The surface that this binder covers is a mostly helical patch on an enoyl-CoA hydratase/isomerase from Alphaproteobacteria, with a hydrophobic center and charged residues around the rim. The binder is a helical minibinder of 64 residues. All structures here, and the effects of all substitutions, are computed predictions rather than measurements.

Target sequence: MTGLKIERHAAICLLTIDRTETRNALDAATSHALDVAITAAEDDPEIGALVITGAGDRAFCAGMDLKEAAQIGAGHGLVPGRGFGGVTERKRSKPLIAAVNGTAVAGGFEIMMACDMVFAADHALMGLSEVKRGLFAFAGGIQRLARQVPRATALAMIMTGELLPARRLYELGIVTEVLPGPELLARTLAVTGAMLENSWEAIRNGRELYELASGMDIDTALAVGNAWGKATLSSADSREGVAAYTQKREARFTRD

Starting binder: RKLSPREQILKQIDNMQRAKNGEIDADIEAIKKLVKDLKENYPDWLEVFKLLVKDKGVERYVEF

The two are predicted to dock like this:
């Protein structure tokens, strides 16, 4: 029915966009399915993180299905309050990690930029090609480039519509790690799984503080961090972490 | 499931920002209930909430 495959790997929800005939472009049905799947994972106490990837080796996501957009209007891939694919404007507590198996363009690049870590196949090409079609990226790609990449480089990507190789995005700091294609998914799941051996509450606190602080002046950010630290220092996981360290044993964290 | 103090604070901050932007009406009673709960049960989280309310400019929706 939909172009989305959902798998569970221990505490990881693996989401695969599986519309290879369209280079994993999202139609309205697949965008809805993705939104529902992320919501379900957010509510599932046995899931600590999500990984999103594309089927095959050619594309991660080509963005909006343009054939559908021509018939029923642009924007049908947007989910109210949650953005393109239910991803690009979604507030999340759990980490979302991208395994970029191939081309990530337009809305597909915007989904990638909304992820917390980005692992990419060495053959992947990435960018905002919308200007080549008389459009512009309005679902988070430009807004995130403005915060992560020097101005001249960001504007070159935006205005030329040219795609860049994964290695270049790694050099720019957008891509966390570049890997041979066949090794990509296994490595992504391994790093995510290792991350989830840490306190899940601590991961969410750190991620949330990071996101809030990025829009603050530094003195406000530090004040918020101090108050946040005080509010969390007496947590069960904080106590367990300290106890385990001093006792030279493995910590046993909650999944809260 | 029951939301943690962190989750409740972030939810209400988001709702107040949306109300400030004209997207929804503010739920003043939900905000009052949160403040009461934070005062009684999570005073350290109350301080986080106060700082975020000030940072986001949504003070008009909250009585501490």
């Amino acid at each position: 029915m939909t172009g989305l495959k959902i798998e569970r790997h221990a505490a990881i929800c693996l989401l695969t966009i599986d519309r290879t005939e369209t280079r994993n472009a999202l139609d309205a049905a697949t965008s809805h399915a993705l939104d529902v799947a992320i919501t379900a994972a957010e509510d599932d106490p046995e899931i600590g993180a999500l990984v999103i990837t594309g089927a095959g080796d050619r594309a991660f996501c080509a963005g909006m299905d343009l054939k559908e957009a021509a018939q029923i209007g642009a924007g049908h891939g947007l989910v109210p309050g949650r953005g393109f694919g239910g991803v690009t404007e979604r507030k999340r507590s759990k980490p979302l990690i991208a395994a970029v198996n191939g081309t990530a363009v337009a809305g597909g690049f915007e989904i990638m930029m909304a992820c917390d870590m980005v692992f990419a196949a060495d053959h992947a090409l990435m960018g905002l090609s919308e200007v080549k079609r008389g459009l512009f990226a309005f679902a988070g790609g430009i807004q995130r480039l403005a915060r992560q990449v020097p101005r001249a480089t960001a504007l070159a990507m935006i205005m030329t519509g040219e795609l860049l190789p994964a290695r270049r995005l790694y050099e720019l700091g957008i891509v966390t790690e570049v890997l041979p294609g066949p090794e990509l998914l296994a490595r992504t799941l391994a790093v995510t799984g290792a991350m989830l051996e840490n306190s899940w509450e601590a991961i969410r606190n750190g991620r949330e503080l990071y996101e809030l602080a990025s829009g603050m002046d530094i003195d406000t950010a530090l004040a918020v961090g101090n108050a946040w630290g005080k509010a969390t220092l007496s947590s069960a996981d904080s106590r367990e972490g300290v106890a385990a360290y001093t006792q030279k044993r493995e910590a046993r964290f909650t999944r809260d | 499931r029951k939301l943690s103090p962190r989750e409740q604070i972030l939810k209400q901050i988001d709702n107040m920002q949306r109300a400030k932007n004209g997207e929804i009406d503010a739920d003043i009673e939900a905000i009052k209930k949160l403040v009461k709960d934070l005062k009684e049960n999570y005073p350290d989280w109350l301080e986080v909430f106060k700082l975020l309310v000030k940072d986001k400019g949504v003070e008009r929706y909250v009585e501490f």

The target's Leu212, Met216, Val224, Ala227, Trp228 and Ala231 form the nonpolar center, and binder helix 3 lies across it, from Asp44 and Trp45 through Val48, Leu51 and Leu52 to Asp55. Binder helix 1 reaches the polar rim at target Arg204, Asn205, Glu208 and Lys91. Each step makes substitutions in the running best, initially the starting binder, and is judged against it.

We begin with Arg6→Lys in helix 1. The arginine forms a salt bridge with target Glu208, hydrogen-bonds to Asn205, and rests against Trp228 and the like-charged Arg204. Honestly, the mutant looks like an improvement in the prediction, and it becomes the running best. Lysine keeps the salt bridge, the hydrogen bond and the Trp228 contact, but leans on Glu208 instead of Arg204. A smaller cationic group may be easier to accommodate beside that positive neighbor, which remains close.

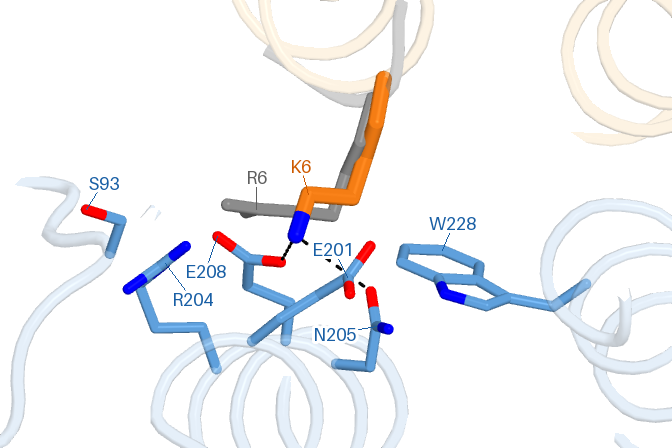
Arg6→Lys, with the old side chain in gray, the new one in orange, and target residues including Arg204, Asn205, Glu208 and Trp228 in blue. Throughout, dashed lines are the polar contacts of just the one model drawn; only those that persist from model to model count as bonds in the text.

Ser4→Asn changes a loop residue that has no lasting contact with the target. It probably impairs binding, according to the model, so serine stays. Asparagine makes no steady contact either, but there are shifts elsewhere: binder Gln17 gains a hydrogen bond to target Lys91, and binder Asp44 trades its packing for a salt bridge with target Lys230. These shifts do not readily explain the loss.

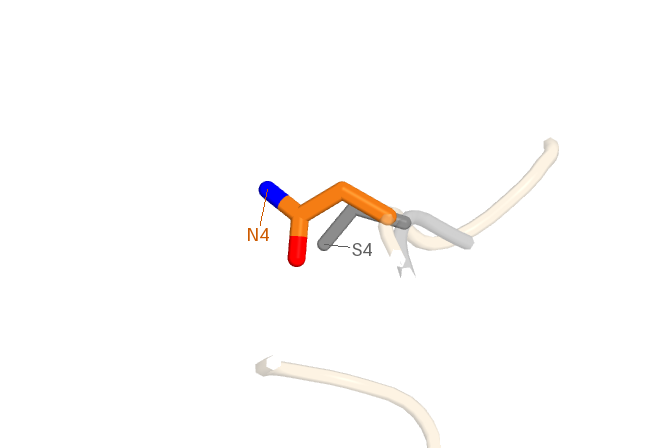
Ser4→Asn, with the old binder superposed on the new pose and no target residue near enough to draw.

Lys56→Phe replaces a helix 3 residue that only grazes target Leu212. If it is introduced into this binder, binding is predicted to weaken greatly, and it is not kept. The variant cannot be placed on the target with confidence, so we have no contacts from which to draw a reason.

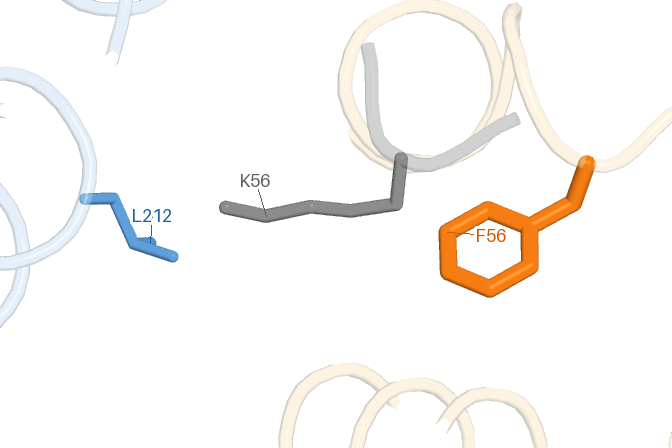
Lys56→Phe, shown beside target Leu212.

Toward the other end of helix 3, Asp44 lies against target Lys230 and Ala231. Asp44→Ile is evaluated for its effect on binding, and the computed call is unfavorable, so aspartate remains. Isoleucine touches the same residues, which suggests that a negative charge near Lys230 is worth more here than extra hydrophobic surface.

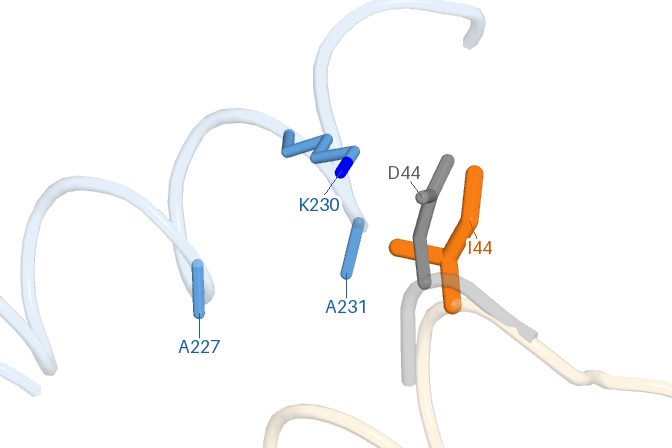
Asp44→Ile, with target Ala227, Lys230 and Ala231.

The next step is Ile9→Val/Glu23→Gln/Asp55→Ala. Ile9 in helix 1 and Glu23 in a loop do not engage the target, while Asp55 sits against target Met216. Under these substitutions, the interface is predicted to become much stronger, and all three are carried forward. Ala55 still touches Met216, the other two stay out of contact, and binder Lys56 gains a hydrogen bond to the backbone of target Leu212. Burying a carboxylate against methionine costs hydration with little return, so its removal is a plausible cause, though this step cannot apportion the credit.

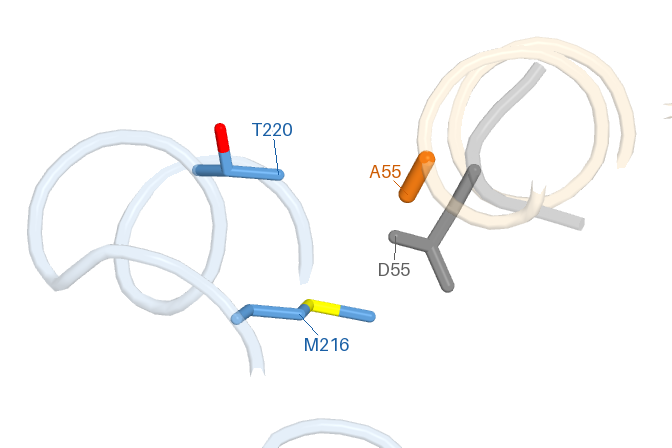
Asp55→Ala, with target Met216 and Thr220.

Now consider Lys6→Arg/Gln17→Lys/Ala55→Asp/Tyr61→Phe. Lys6 engages target Asn205, Glu208 and Trp228, and Ala55 touches target Met216; Gln17 in helix 1 and Tyr61 in a loop have no regular partner. Honestly, this mutant looks like a large setback in the prediction, and it is discarded. No reliable binding arrangement emerges. Returning arginine and aspartate to the interface may be the trouble, but the starting binder docks with both, so they are unlikely to be the whole explanation.

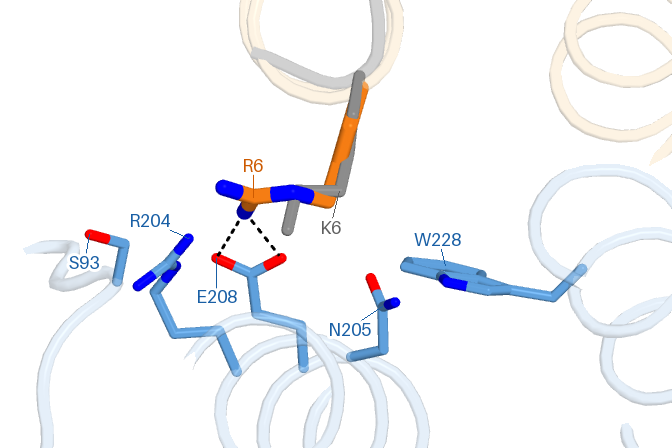
Lys6→Arg, with target residues including Arg204, Asn205, Glu208 and Trp228.

Met16→Leu/Glu29→Pro/Ile31→Val/Lys56→Phe alters three noncontacting residues in helices 1 and 2, along with the lysine that now hydrogen-bonds to the backbone of target Leu212. The set probably improves binding, as modelled, and gives the new running best. Of the new residues only Phe56 meets the target, at Leu212 and Met216, a suitably nonpolar setting for an aromatic ring. Recall that Lys56→Phe alone fares badly in the earlier background. Its value seems to depend on context, perhaps the neighboring Ala55 or the substitutions that accompany it here.

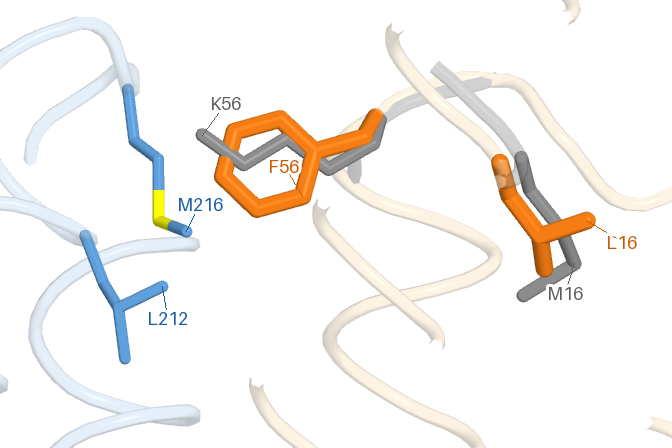
Lys56→Phe and Met16→Leu, with target Leu212 and Met216.

Next comes Lys6→Ile/Leu10→Ile/Asp14→Glu/Leu52→Tyr. In helix 1, Lys6 holds its polar links, Leu10 lies against target Glu208, Leu212 and Trp228, and Asp14 brushes target Lys91. In helix 3, Leu52 covers target Leu212 and Val224. When the set is evaluated, the predicted effect on binding is strongly unfavorable, and the running best stands. The model finds no convincing placement. Isoleucine cannot supply lysine's salt bridge, and tyrosine may crowd the center, but neither cause is isolated.

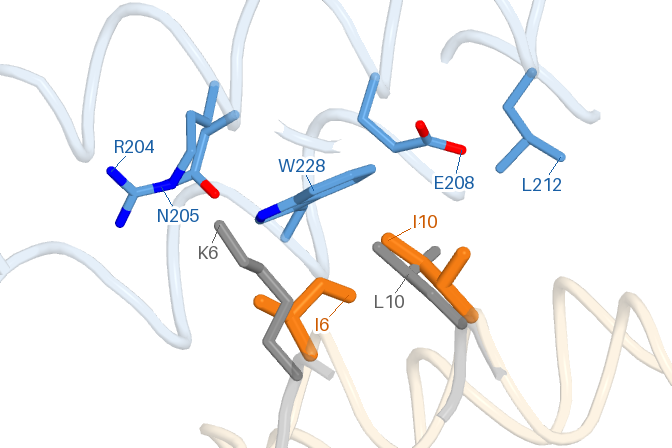
Lys6→Ile and Leu10→Ile, with target Arg204, Asn205, Glu208, Leu212 and Trp228.

Arg18→Gln/Gln23→Tyr/Asp44→Glu/Phe56→Arg samples the edges of the site. Arg18 in helix 1 hydrogen-bonds to the backbone of target Gly81, Asp44 touches target Lys230 and Ala231, Phe56 covers target Leu212 and Met216, and Gln23 has no partner. Under this set, the modelled interface becomes weaker, so none of it is retained. Glu44 preserves the aspartate's contacts and Tyr23 adds none, but Gln18 lets go of Gly81 and Arg56 only skims Leu212. Either loss could account for the decline.

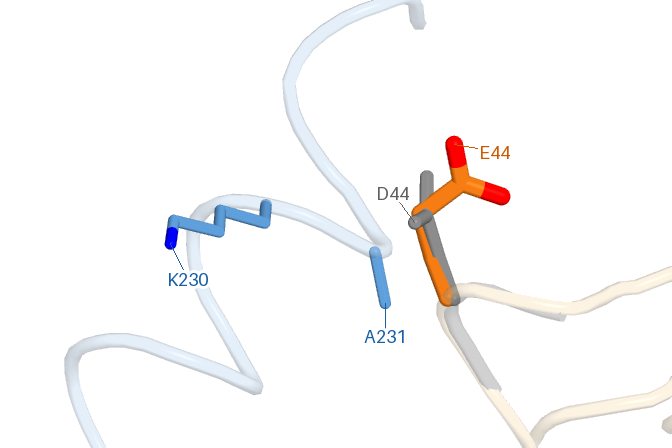
Asp44→Glu, with target Lys230 and Ala231.

Lys6→Gln/Asp14→Tyr/Leu51→Ile/Leu52→Ile replaces the lysine paired with target Glu208, the aspartate near target Lys91, and two leucines resting on target Val224. Frankly, the mutant looks far poorer in the prediction, and it is dropped. Gln6 retains Asn205 and Trp228 but has no salt bridge, and target Leu212 loses touch with binder positions 10 and 52. Tyr14 reaches target Lys91 and Gly81, while binder Arg18 loses its hold on the latter. The missing charge pair and thinner central packing probably outweigh what tyrosine adds.

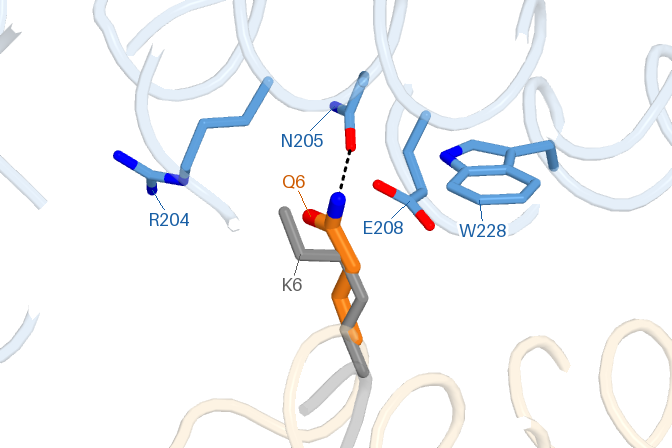
Lys6→Gln, with target Arg204, Asn205, Glu208 and Trp228.

Trp45→Tyr exchanges one aromatic for another in helix 3, where the tryptophan spans target Trp228, Ala231 and Thr232. It probably impairs binding severely, by the model's account, so tryptophan stays. Tyrosine reaches only Ala231, and farther away binder Leu10 slips off target Leu212. Because this is a single substitution, we can assign the effect to position 45, where the broad indole seems to cover ground that a smaller ring cannot.

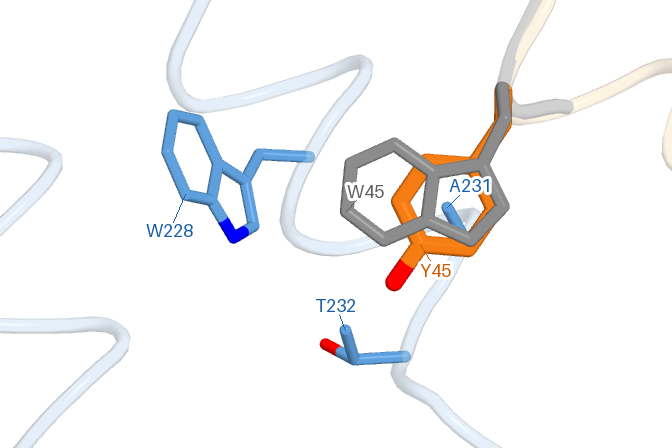
Trp45→Tyr, with target Trp228, Ala231 and Thr232.

Asn15→Leu puts a hydrophobic side chain at a helix 1 position with no persistent target contact. If it is introduced, binding is expected to stay about the same, and the running best is unchanged. Leucine finds no partner either, which is presumably why it matters so little.

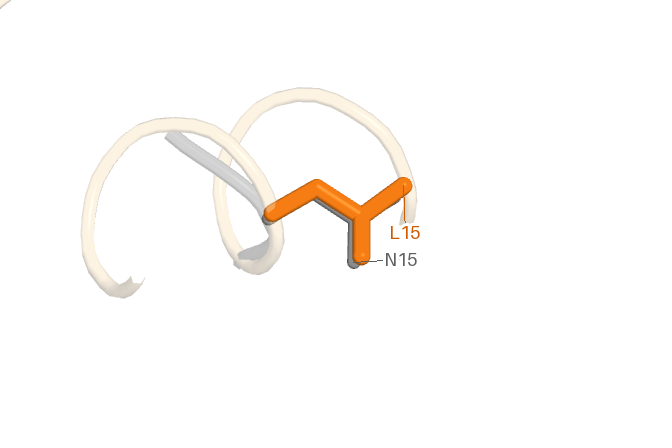
Asn15→Leu, with no target residue close enough to show.

In Ser4→Thr/Lys6→Arg/Gln23→Glu/Ala55→Asp, two noncontacting loop residues change together with Lys6, the partner of target Asn205 and Glu208, and Ala55, the neighbor of target Met216. On evaluation, the computed call is strongly unfavorable, and the set is rejected. The binder has no dependable position on the target. Both combinations that restore Arg6 and Asp55 end this way, which strengthens our suspicion of that pair without separating it from the other substitutions.

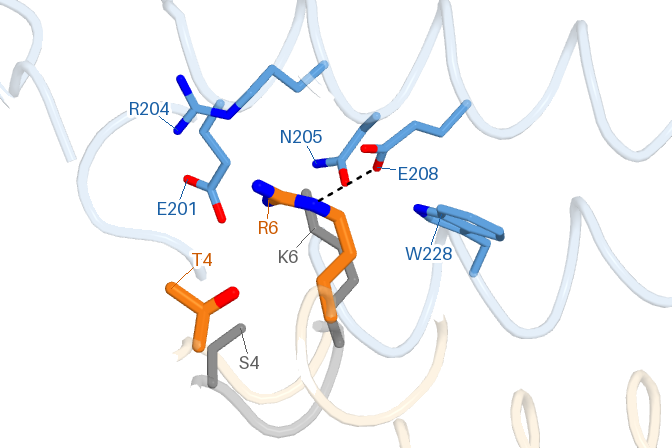
Lys6→Arg and Ser4→Thr, with target residues including Arg204, Asn205, Glu208 and Trp228.

Ser4→Asn/Gln17→Arg/Phe64→Tyr involves two loop positions and one in helix 1, none in steady contact. Under these substitutions, the predicted interface becomes neither stronger nor weaker, and they are not adopted. Arg17 comes near the like-charged target Lys91 with no evident net penalty. Notice that Ser4→Asn, unfavorable alone in an earlier background, is tolerated here, for reasons the contacts do not reveal.

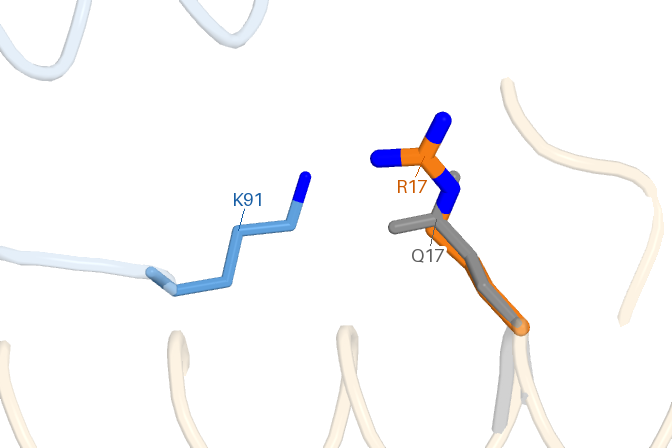
Gln17→Arg, with target Lys91.

Asp25→Glu lengthens an acidic loop residue that does not engage the target. Honestly, the mutant looks like a wash in the prediction, so aspartate is kept. Glutamate also stays off the interface, and although binder Arg18 no longer nestles against target Gly81, that packing seems to count for little.

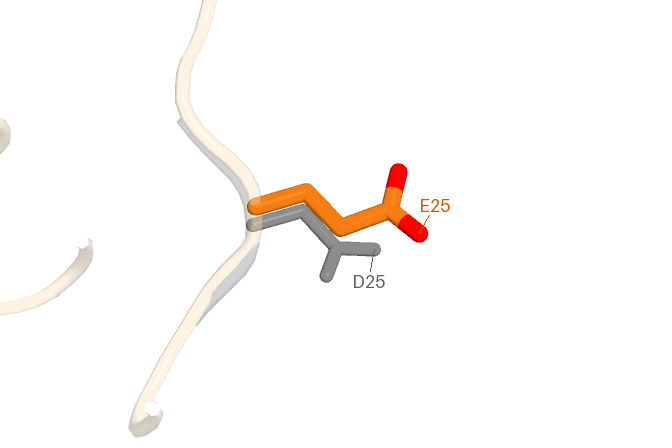
Asp25→Glu, with no target residue within drawing range.

Take Ser4→Asn/Asp44→Gly/Phe56→Lys/Tyr61→Phe. Ser4 and Tyr61 lack steady contacts, whereas Asp44 meets target Lys230 and Ala231, and Phe56 meets target Leu212 and Met216. The set probably impairs binding, as computed, and is left behind. Gly44 hardly reaches Ala231, and Lys56 hardly reaches Leu212. Looser packing at both ends of helix 3 is the likely reason.

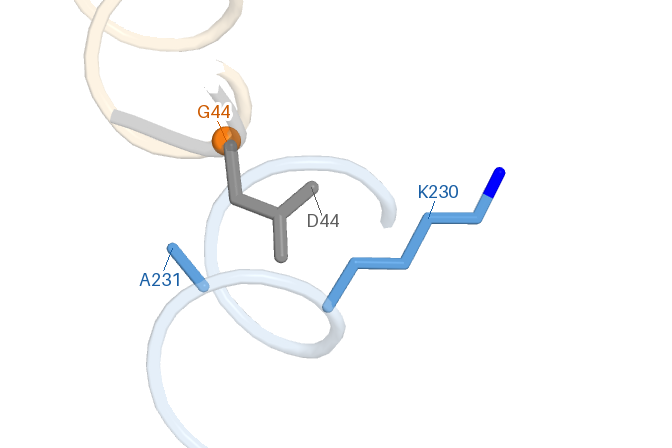
Asp44→Gly, with target Lys230 and Ala231.

Leu10→Ile/Gln23→Val/Leu52→Phe changes a noncontacting loop residue and two leucines that share target Leu212. Leu10 also touches target Glu208 and Trp228, and Leu52 touches target Val224. If these substitutions are introduced, binding is predicted to weaken sharply, so the running best holds. Ile10 keeps the same partners, and Phe52 extends to target Met216 and Trp228, but binder Phe56 loses Leu212. The larger ring may displace its neighbor, or branched isoleucine may suit the helix less well. Touching more residues does not guarantee a better fit.

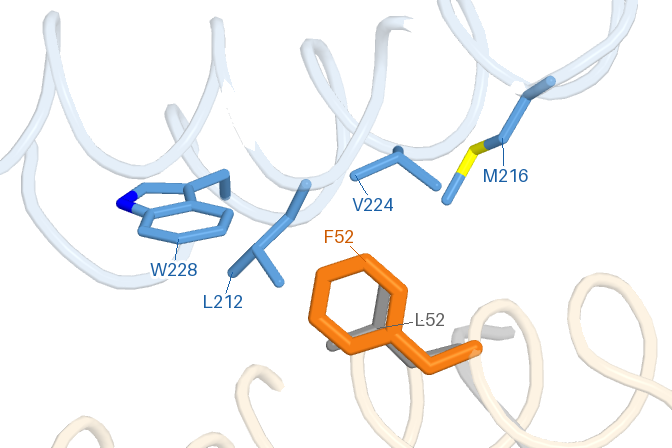
Leu52→Phe, with target Leu212, Met216, Val224 and Trp228.

The best design overall combines Arg6→Lys, Ile9→Val/Glu23→Gln/Asp55→Ala and Met16→Leu/Glu29→Pro/Ile31→Val/Lys56→Phe. It is predicted to bind far better than the starting binder, with a confidently modelled interface.

Final binder: RKLSPKEQVLKQIDNLQRAKNGQIDADIPAVKKLVKDLKENYPDWLEVFKLLVKAFGVERYVEF

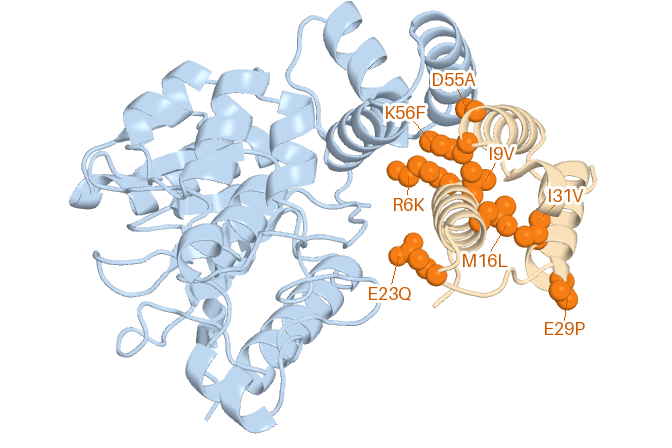
The whole final complex, with the target in pale blue, the binder in pale orange, and side chains that differ from the start as orange spheres.

What, then, does this target want? The predictions favor a hydrophobic face on binder helix 3, with the clearest evidence for tryptophan at 45, spanning target Trp228, Ala231 and Thr232. Val48, which is never varied, and leucines at 10, 51 and 52 fill the center. Beside target Met216 and Leu212, the favored design has a small, uncharged residue at 55 and phenylalanine at 56, though the latter depends on the surrounding sequence. At the rim, the predictions favor lysine at 6 for target Glu208 and Asn205, aspartate at 44 near target Lys230 and, less certainly, arginine at 18 for the backbone of target Gly81.

Single substitutions argue against tyrosine at 45, isoleucine at 44 and arginine at 6. Combined substitutions argue, more tentatively, against removing the charge at 6, placing an acid at 55, or exchanging the central leucines for isoleucine or aromatic residues.